The starting design was an 87-residue minibinder modelled against a bacterial DUF4911 domain-containing protein. Its first strand paired with the edge of the target's sheet, its first helix lay across one face of that sheet, and its second strand sat beside a target helix. Nothing was assayed: the structures and all effects on binding are a model's predictions.

Target sequence: MNDENFLNLFFLIAPERFHFLKFIIEGYDNLGVVSSFNSDRGIVKIRCGGESFYELMELITELAPQIKHTLYGN

Starting binder: SEEEIEKEFADILYDVLDDNKDDMKKLEMKVVIRAVLDADRKEVSVKMIAFPKDKEKAKKLKEKIRKQIEERLEKAGFKVRKVKWLN

Folding the sequences together gives this model.
């Protein structure tokens, strides 16, 4: 995959939900590559092809209630 | 470098939320942020989803957070294409 068709996406999610998100995303063929950008803060980087962008964003929006970040109480 | 730009962006997002965490706690408001970053051009688009207990009471805090993210990104030299709440 070359850089011309590659998007770098950043997400702020609940830190404890990183593996949940990674498992779901990587369960789909070719949606994206998930890595922890800052595990303590719940910042996740996903690298995806441009053709997968809308599918990925729709999935994240559907998952949002399950990955939402709580900053208070920490 | 690309990594430095990415870190600067991520730090700004987190720092704005951390600055507002007491108000977020009062409103029982949780968030998800989804962003597209072009580090080479230092350009960014930020879209956010709020989960407050009371949507009407959260409106002022949501606008405060949106504005702070936009302003801090601009002050740091990012070209901000958009910063908005999806809900």
């Amino acid at each position: 995959m070359n850089d011309e068709n590659f998007l770098n996406l950043f997400f702020l999610i609940a830190p404890e939900r990183f593996h949940f998100l990674k498992f779901i995303i990587e369960g789909y063929d070719n949606l994206g590559v998930v890595s922890s950008f800052n595990s303590d803060r719940g910042i996740v980087k996903i690298r995806c092809g441009g053709e997968s962008f809308y599918e990925l964003m729709e999935l994240i929006t559907e998952l949002a209630p399950q990955i939402k970040h709580t900053l208070y109480g920490n | 470098s690309e990594e430095e730009i990415e870190k600067e962006f991520a730090d700004i997002l987190y720092d704005v939320l951390d600055d507002n965490k007491d108000d977020m706690k009062k409103l029982e408001m949780k968030v998800v942020i989804r962003a597209v970053l072009d580090a080479d051009r230092k350009e960014v688009s930020v879209k956010m989803i709020a989960f407050p207990k009371d949507k009407e009471k959260a409106k002022k805090l949501k606008e405060k957070i949106r504005k702070q993210i936009e302003e801090r990104l601009e002050k740091a030299g990012f070209k901000v294409r958009k910063v908005k709440w999806l809900n």

Binder Leu37, Ala35 and Ile33 made backbone hydrogen bonds to target Asn8, Phe10 and Leu12, and binder Val31 did the same with target His69. Each candidate below carried one or two swaps in the binder and was compared with the incumbent, the best design up to that point.

Met24Lys + Phe51Leu came first. Met24, in the first helix, rested against target Leu71, while Phe51, in the second strand, covered target Ala64, Pro65 and Lys68. Predicted affinity fell sharply, and the model could not place the binder with confidence. Putting a charge beside a leucine and shrinking an aromatic cover could each weaken hydrophobic packing, but their effects could not be separated.

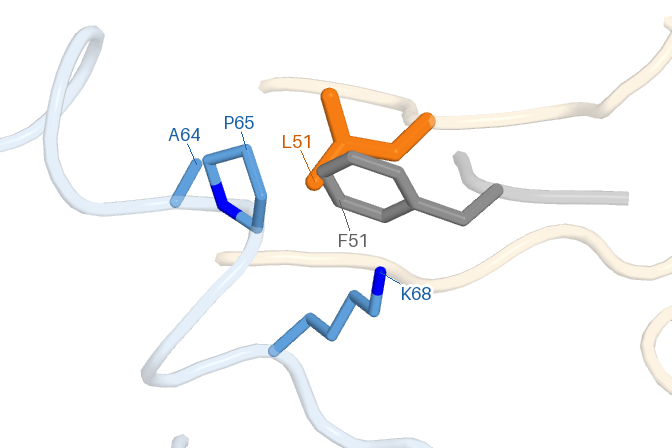
Phe51Leu beside target Ala64, Pro65 and Lys68, with the old side chain in gray, the new one in orange and target residues in blue. Only one of the repeated predictions is pictured each time, with dashes for its possible hydrogen bonds; the discussion ignores those that don't recur across predictions.

Ala10Val + Asp15Asn changed two positions in the first helix. Ala10 touched target Phe37 and Ile43, and Asp15 only grazed target Arg41. Predicted binding improved, and this became the incumbent. Val10 kept both contacts and also reached target Phe10, while Asn15 had no lasting partner and binder Lys21 left target Leu71. Valine's two extra carbons plausibly filled a hydrophobic hollow, though neither swap was tested alone.

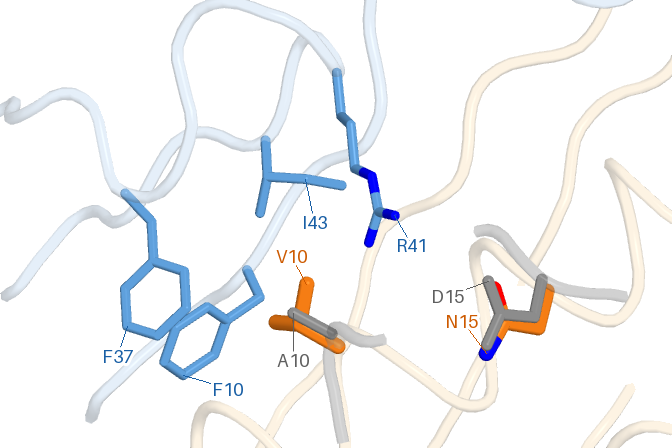
Ala10Val + Asp15Asn with target Phe10, Phe37, Arg41 and Ile43.

In Val36Ser + Leu86Ala, the first-strand valine had been lying against target Leu9 and Phe53, and the leucine, near the binder's C-terminus, had brushed target Thr61. The pair was expected to hurt badly. Ser36 only skimmed target Asn8 and Leu9, and Ala86 made no stable contact. Binder Ile49 also lost target Thr61, although Tyr14 gained target Leu12. A small polar side chain probably suited the greasy patch poorly, and trimming Leu86 may have added to the damage.

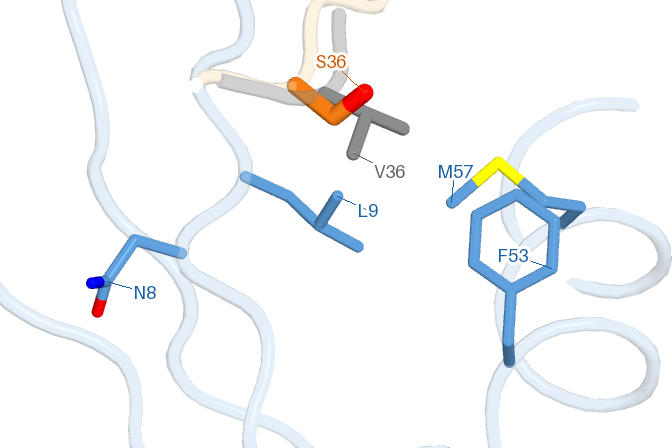
Val36Ser with target Asn8, Leu9, Phe53 and Met57.

Next was Tyr14Gln + Leu37Lys. Tyr14 reached from the first helix to target Arg41 and Leu71, and Leu37 leaned on target Phe10 at the end of the paired strand. The result was a large drop in predicted affinity, with no trustworthy bound arrangement. Both swaps replaced a good packing surface with a more polar one, so either could have been responsible.

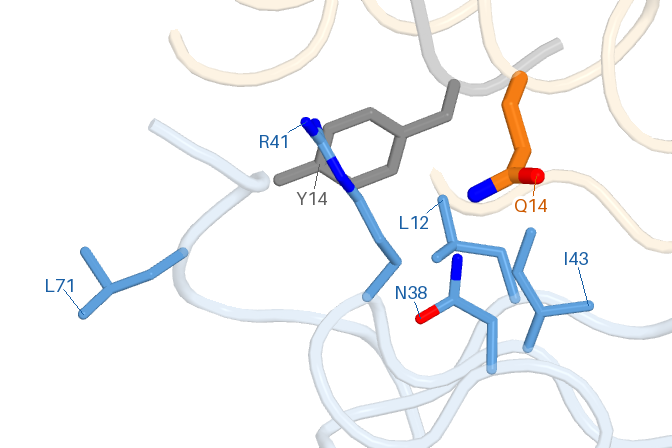
Tyr14Gln with target Leu12, Arg41, Ile43 and Leu71.

Lys25Phe altered the far end of the first helix, where the lysine lay along target Tyr72. Predicted binding was reduced. Phe25 hardly met the tyrosine, which suggests that a flexible chain could follow this loop residue where a rigid ring could not.

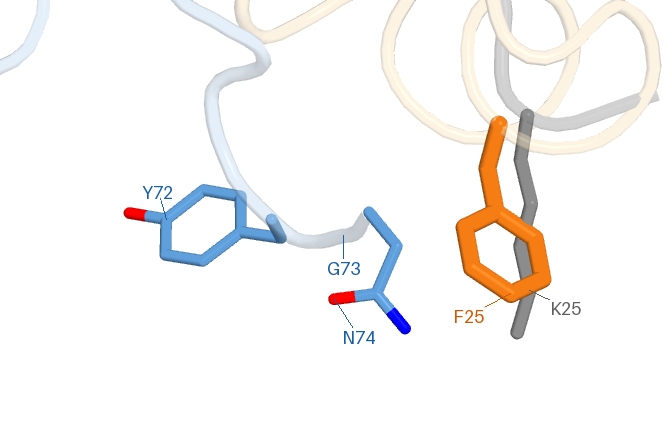
Lys25Phe near target Tyr72, Gly73 and Asn74.

Lys47Trp replaced a second-strand residue that had no regular contact with the target. Predicted affinity rose, and the swap was carried forward. Trp47 settled against target Phe53 and Met57, and binder Arg34 gained a hydrogen bond to the backbone of that methionine. The broad indole ring probably covered hydrophobic surface on the target helix that the lysine had left unused.

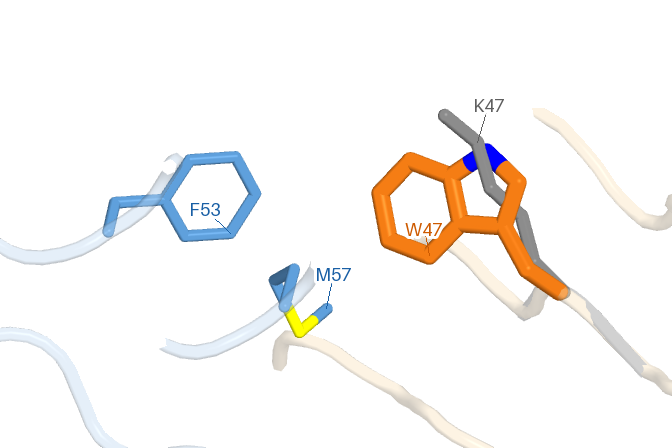
Lys47Trp with target Phe53 and Met57.

Arg34Met addressed the middle of the first strand. The arginine lay against target Phe11, Met57 and Ile60, with hydrogen bonds to target Thr61 and the Met57 backbone. Predicted binding was essentially unchanged, so the incumbent stayed. Met34 kept all three packing partners without the hydrogen bonds; elsewhere, binder Tyr14 gained target Leu12 and binder Lys21 lost target Tyr72. Those bonds may have done little more than repay the cost of partly burying a charge.

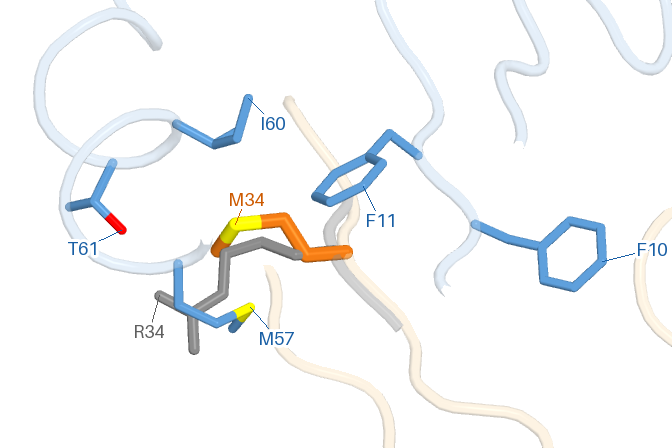
Arg34Met with target Phe11, Met57, Ile60 and Thr61.

Glu6Lys + Ile33Lys followed. Glu6, in the first helix, formed a salt bridge with target Lys45 and touched target Phe10 and Phe37. Ile33 met target Leu12 through both backbone and side chain. Predicted affinity fell steeply, and no reliable docking emerged. Lys6 would face a like charge and Lys33 would bring a charge into a hydrophobic seam, either of which could explain the loss.

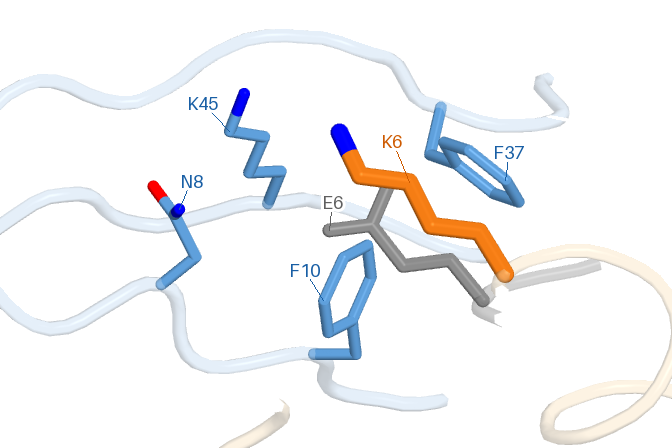
Glu6Lys with target Asn8, Phe10, Phe37 and Lys45.

Arg34Phe returned to the arginine that touched target Phe11, Met57 and Ile60 and hydrogen-bonded to Met57 and Thr61. This swap was expected to hurt. Phe34 kept the three packing partners, but its binder neighbour Ile33 lost side-chain contact with target Leu12. Methionine had given up the same hydrogen bonds without penalty, so the likelier problem was a stiff, wide ring disturbing the strand's fit.

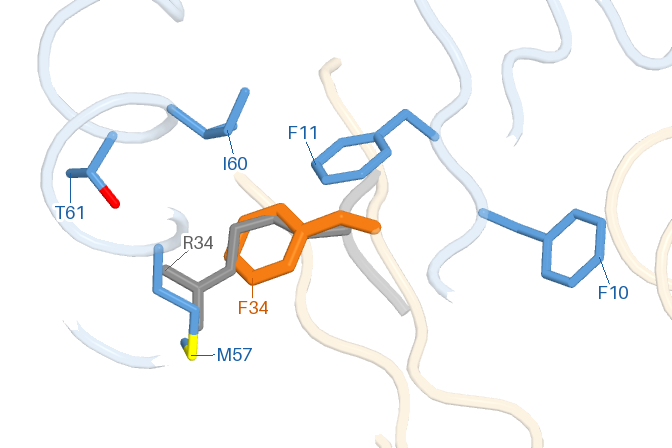
Arg34Phe with target Phe11, Met57, Ile60 and Thr61.

Ala35Gly + Phe51Tyr involved both of those binder strands. Ala35 was backbone-paired with target Phe10, and Phe51 covered target Ala64, Pro65 and Lys68. Predicted binding was greatly reduced. Gly35 kept its hydrogen bond, but Tyr51 lost Pro65, and binder Ile33 again slipped off target Leu12. Glycine may have loosened the strand, or the added hydroxyl may have displaced the ring.

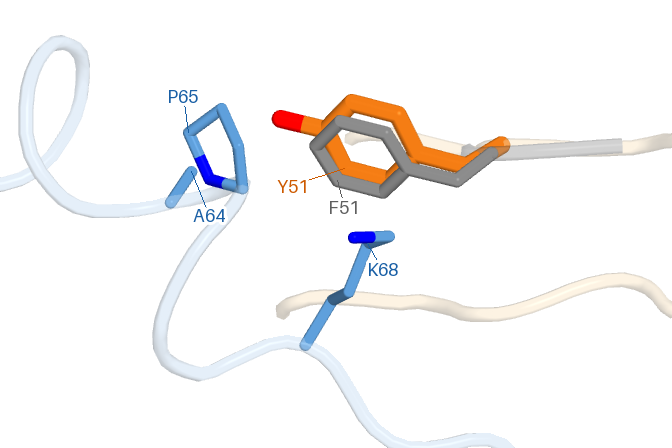
Phe51Tyr with target Ala64, Pro65 and Lys68.

Arg34Met + Val44Pro combined the earlier replacement of the arginine, with its packing and two hydrogen bonds, and a swap at a second-strand valine that did not engage the target. Predicted affinity rose, and both swaps entered the incumbent. Met34 lay against target Phe11, Met57 and Ile60, while Pro44 stayed off the interface. Binder Lys7 gained target Phe37, and binder Met24 gained target Tyr72. Since Arg34Met alone had been neutral, the gain appeared to need the proline, by itself or with the methionine. It may have stiffened the binder's backbone, but the contacts offer no direct explanation.

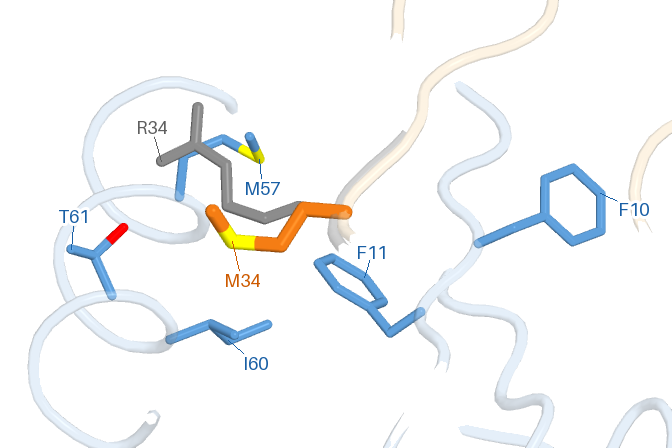
Arg34Met with target Phe10, Phe11, Met57, Ile60 and Thr61.

Lys30Glu + Glu74Lys reversed two charges. Lys30, at the start of the first strand, ran along target Lys68, His69 and Thr70, while Glu74, in the second helix, had no persistent target partner. Predicted binding stayed about level, and the pair was not kept. Glu30 held the same contacts and added a salt bridge to Lys68 and a hydrogen bond to Thr70; Lys74 remained uninvolved. Exposed polar bonds compete with water, which may be why they brought no net gain.

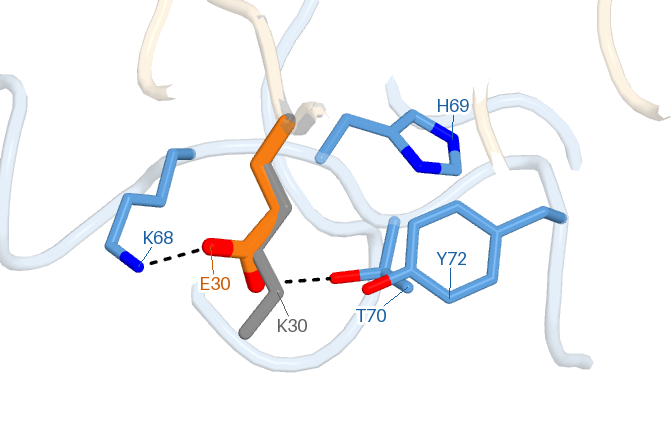
Lys30Glu with target Lys68, His69, Thr70 and Tyr72.

In Tyr14Gln + Leu37Tyr, the outgoing tyrosine now spanned target Leu12, Arg41 and Leu71, and the leucine still touched target Phe10 and paired with target Asn8. Predicted affinity dropped a long way. Tyr37 preserved both interactions, but Gln14 lost the two leucines and lay against target Arg41 and Ile43. Arg41 switched its salt bridge from binder Asp11 to Asp18, and binder Lys7 left target Phe37. This rearrangement pointed toward the missing ring at position 14, without clearing Tyr37.

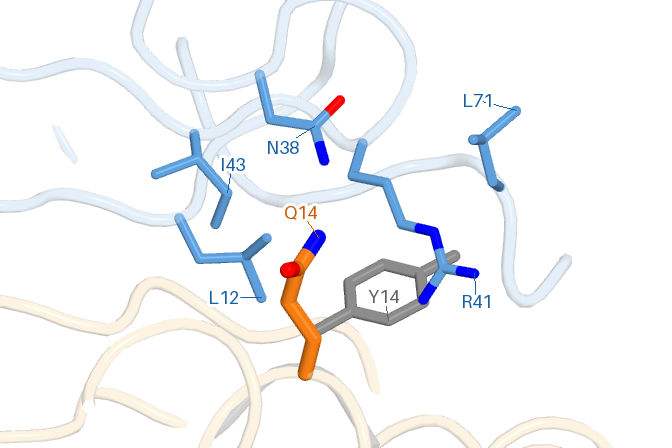
Tyr14Gln with target Leu12, Asn38, Arg41, Ile43 and Leu71.

Phe9Trp + Met29Tyr enlarged two residues. Phe9, in the first helix, had only glancing contact with target Phe10, and Met29, in a loop, hydrogen-bonded through its backbone to target Tyr72. The combination was expected to hurt severely. Trp9 made fuller contact with Phe10, but binder Leu37 lost its own, and Tyr29 gave up the hydrogen bond and scarcely reached Tyr72. The extra bulk may have displaced existing interactions at both ends of the strand.

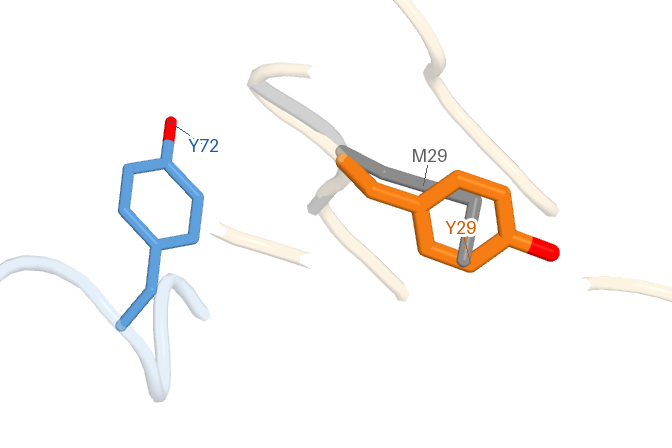
Met29Tyr beside target Tyr72.

Lys7Glu + Tyr14Leu stayed within the first helix, where Lys7 touched target Phe37 and Tyr14 bridged target Leu12, Arg41 and Leu71. Predicted binding was reduced. Glu7 kept Phe37, while Leu14, like glutamine before it, contacted only Arg41 and Ile43. The salt bridge again moved from binder Asp11 to Asp18, and binder Leu17 and Leu37 lost target Leu12 and Phe10, respectively. Hydrophobicity alone seemed insufficient at position 14, where the ring's reach probably mattered, though the charge reversal may also have contributed.

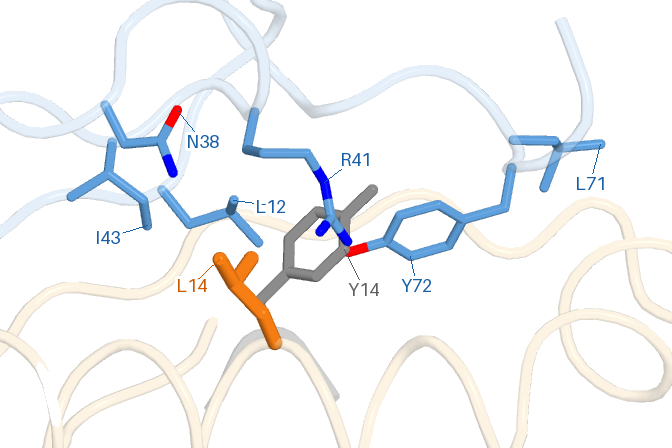
Tyr14Leu with target Leu12, Arg41, Ile43, Leu71 and Tyr72.

Ile5Val shortened a first-helix residue with no sustained target contact. It made no appreciable difference to predicted affinity and was not adopted. Val5 also stayed clear of the target, as might be expected of so conservative a swap.

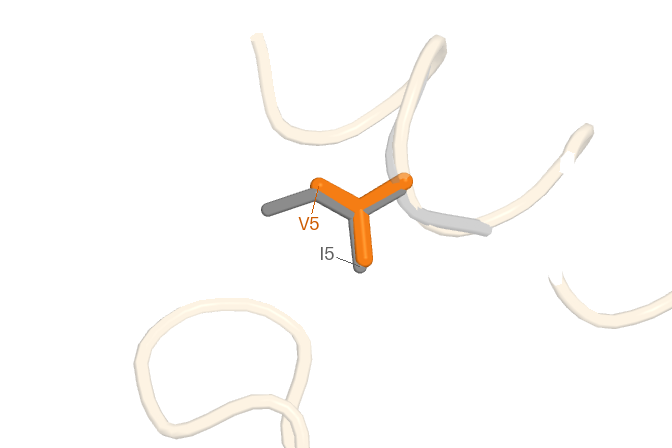
Ile5Val, with no target residue near enough to be drawn.

Glu2Ser changed a residue at the start of that helix which hydrogen-bonded to target Asn8. Predicted binding was about the same, and the incumbent stood. Ser2 lost the bond, and binder Met24 lost target Tyr72. A bond from a likely mobile helix end was probably worth little.

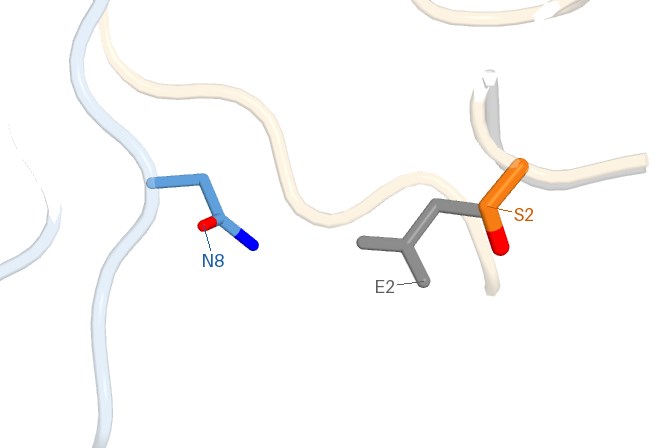
Glu2Ser near target Asn8.

The best design overall was therefore the starting binder with Ala10Val + Asp15Asn + Arg34Met + Val44Pro + Lys47Trp. Its predicted binding was far better than at the start, and its interface was modelled with confidence.

Final binder: SEEEIEKEFVDILYNVLDDNKDDMKKLEMKVVIMAVLDADRKEPSVWMIAFPKDKEKAKKLKEKIRKQIEERLEKAGFKVRKVKWLN

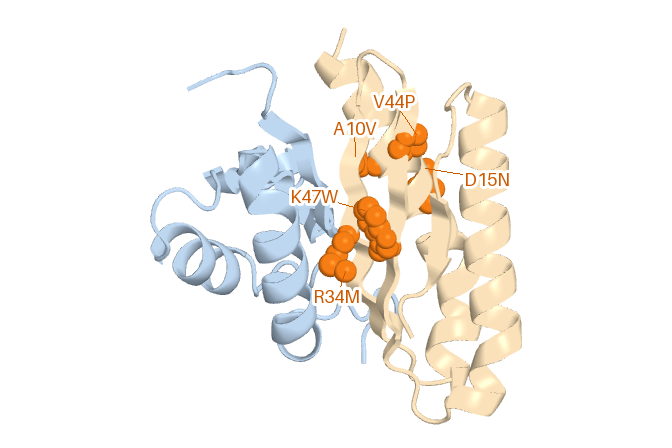
The final complex, with the target in pale blue, the binder in pale orange and the side chains that differ from the start as orange spheres.

For this target, the predictions favor an intact paired strand through binder positions 31 to 37, with well-fitted hydrophobic side chains on both sides. On one side, that means Trp47 against target Phe53 and Met57, the clearest single gain, and a flexible residue such as methionine or arginine at 34. Val36 and Phe51 look worth keeping there too. On the other side, the models favor a compact hydrophobe such as Val10 among target Phe10, Phe37 and Ile43, Tyr14 reaching target Leu12 and Leu71, and nonpolar residues at 33 and 37. Around the rim, they support retaining Glu6 and Asp11 opposite target Lys45 and Arg41, Lys25 along target Tyr72, and Pro44 away from the interface. Most of these preferences came from paired swaps and are correspondingly less certain.

The predictions argue against phenylalanine at 25 or 34 and, more tentatively, against polar or charged replacements in the hydrophobic contacts, glycine in the paired strand, and extra bulk at 9 and 29. Adding or removing exposed polar bonds at the edges barely moved predicted affinity.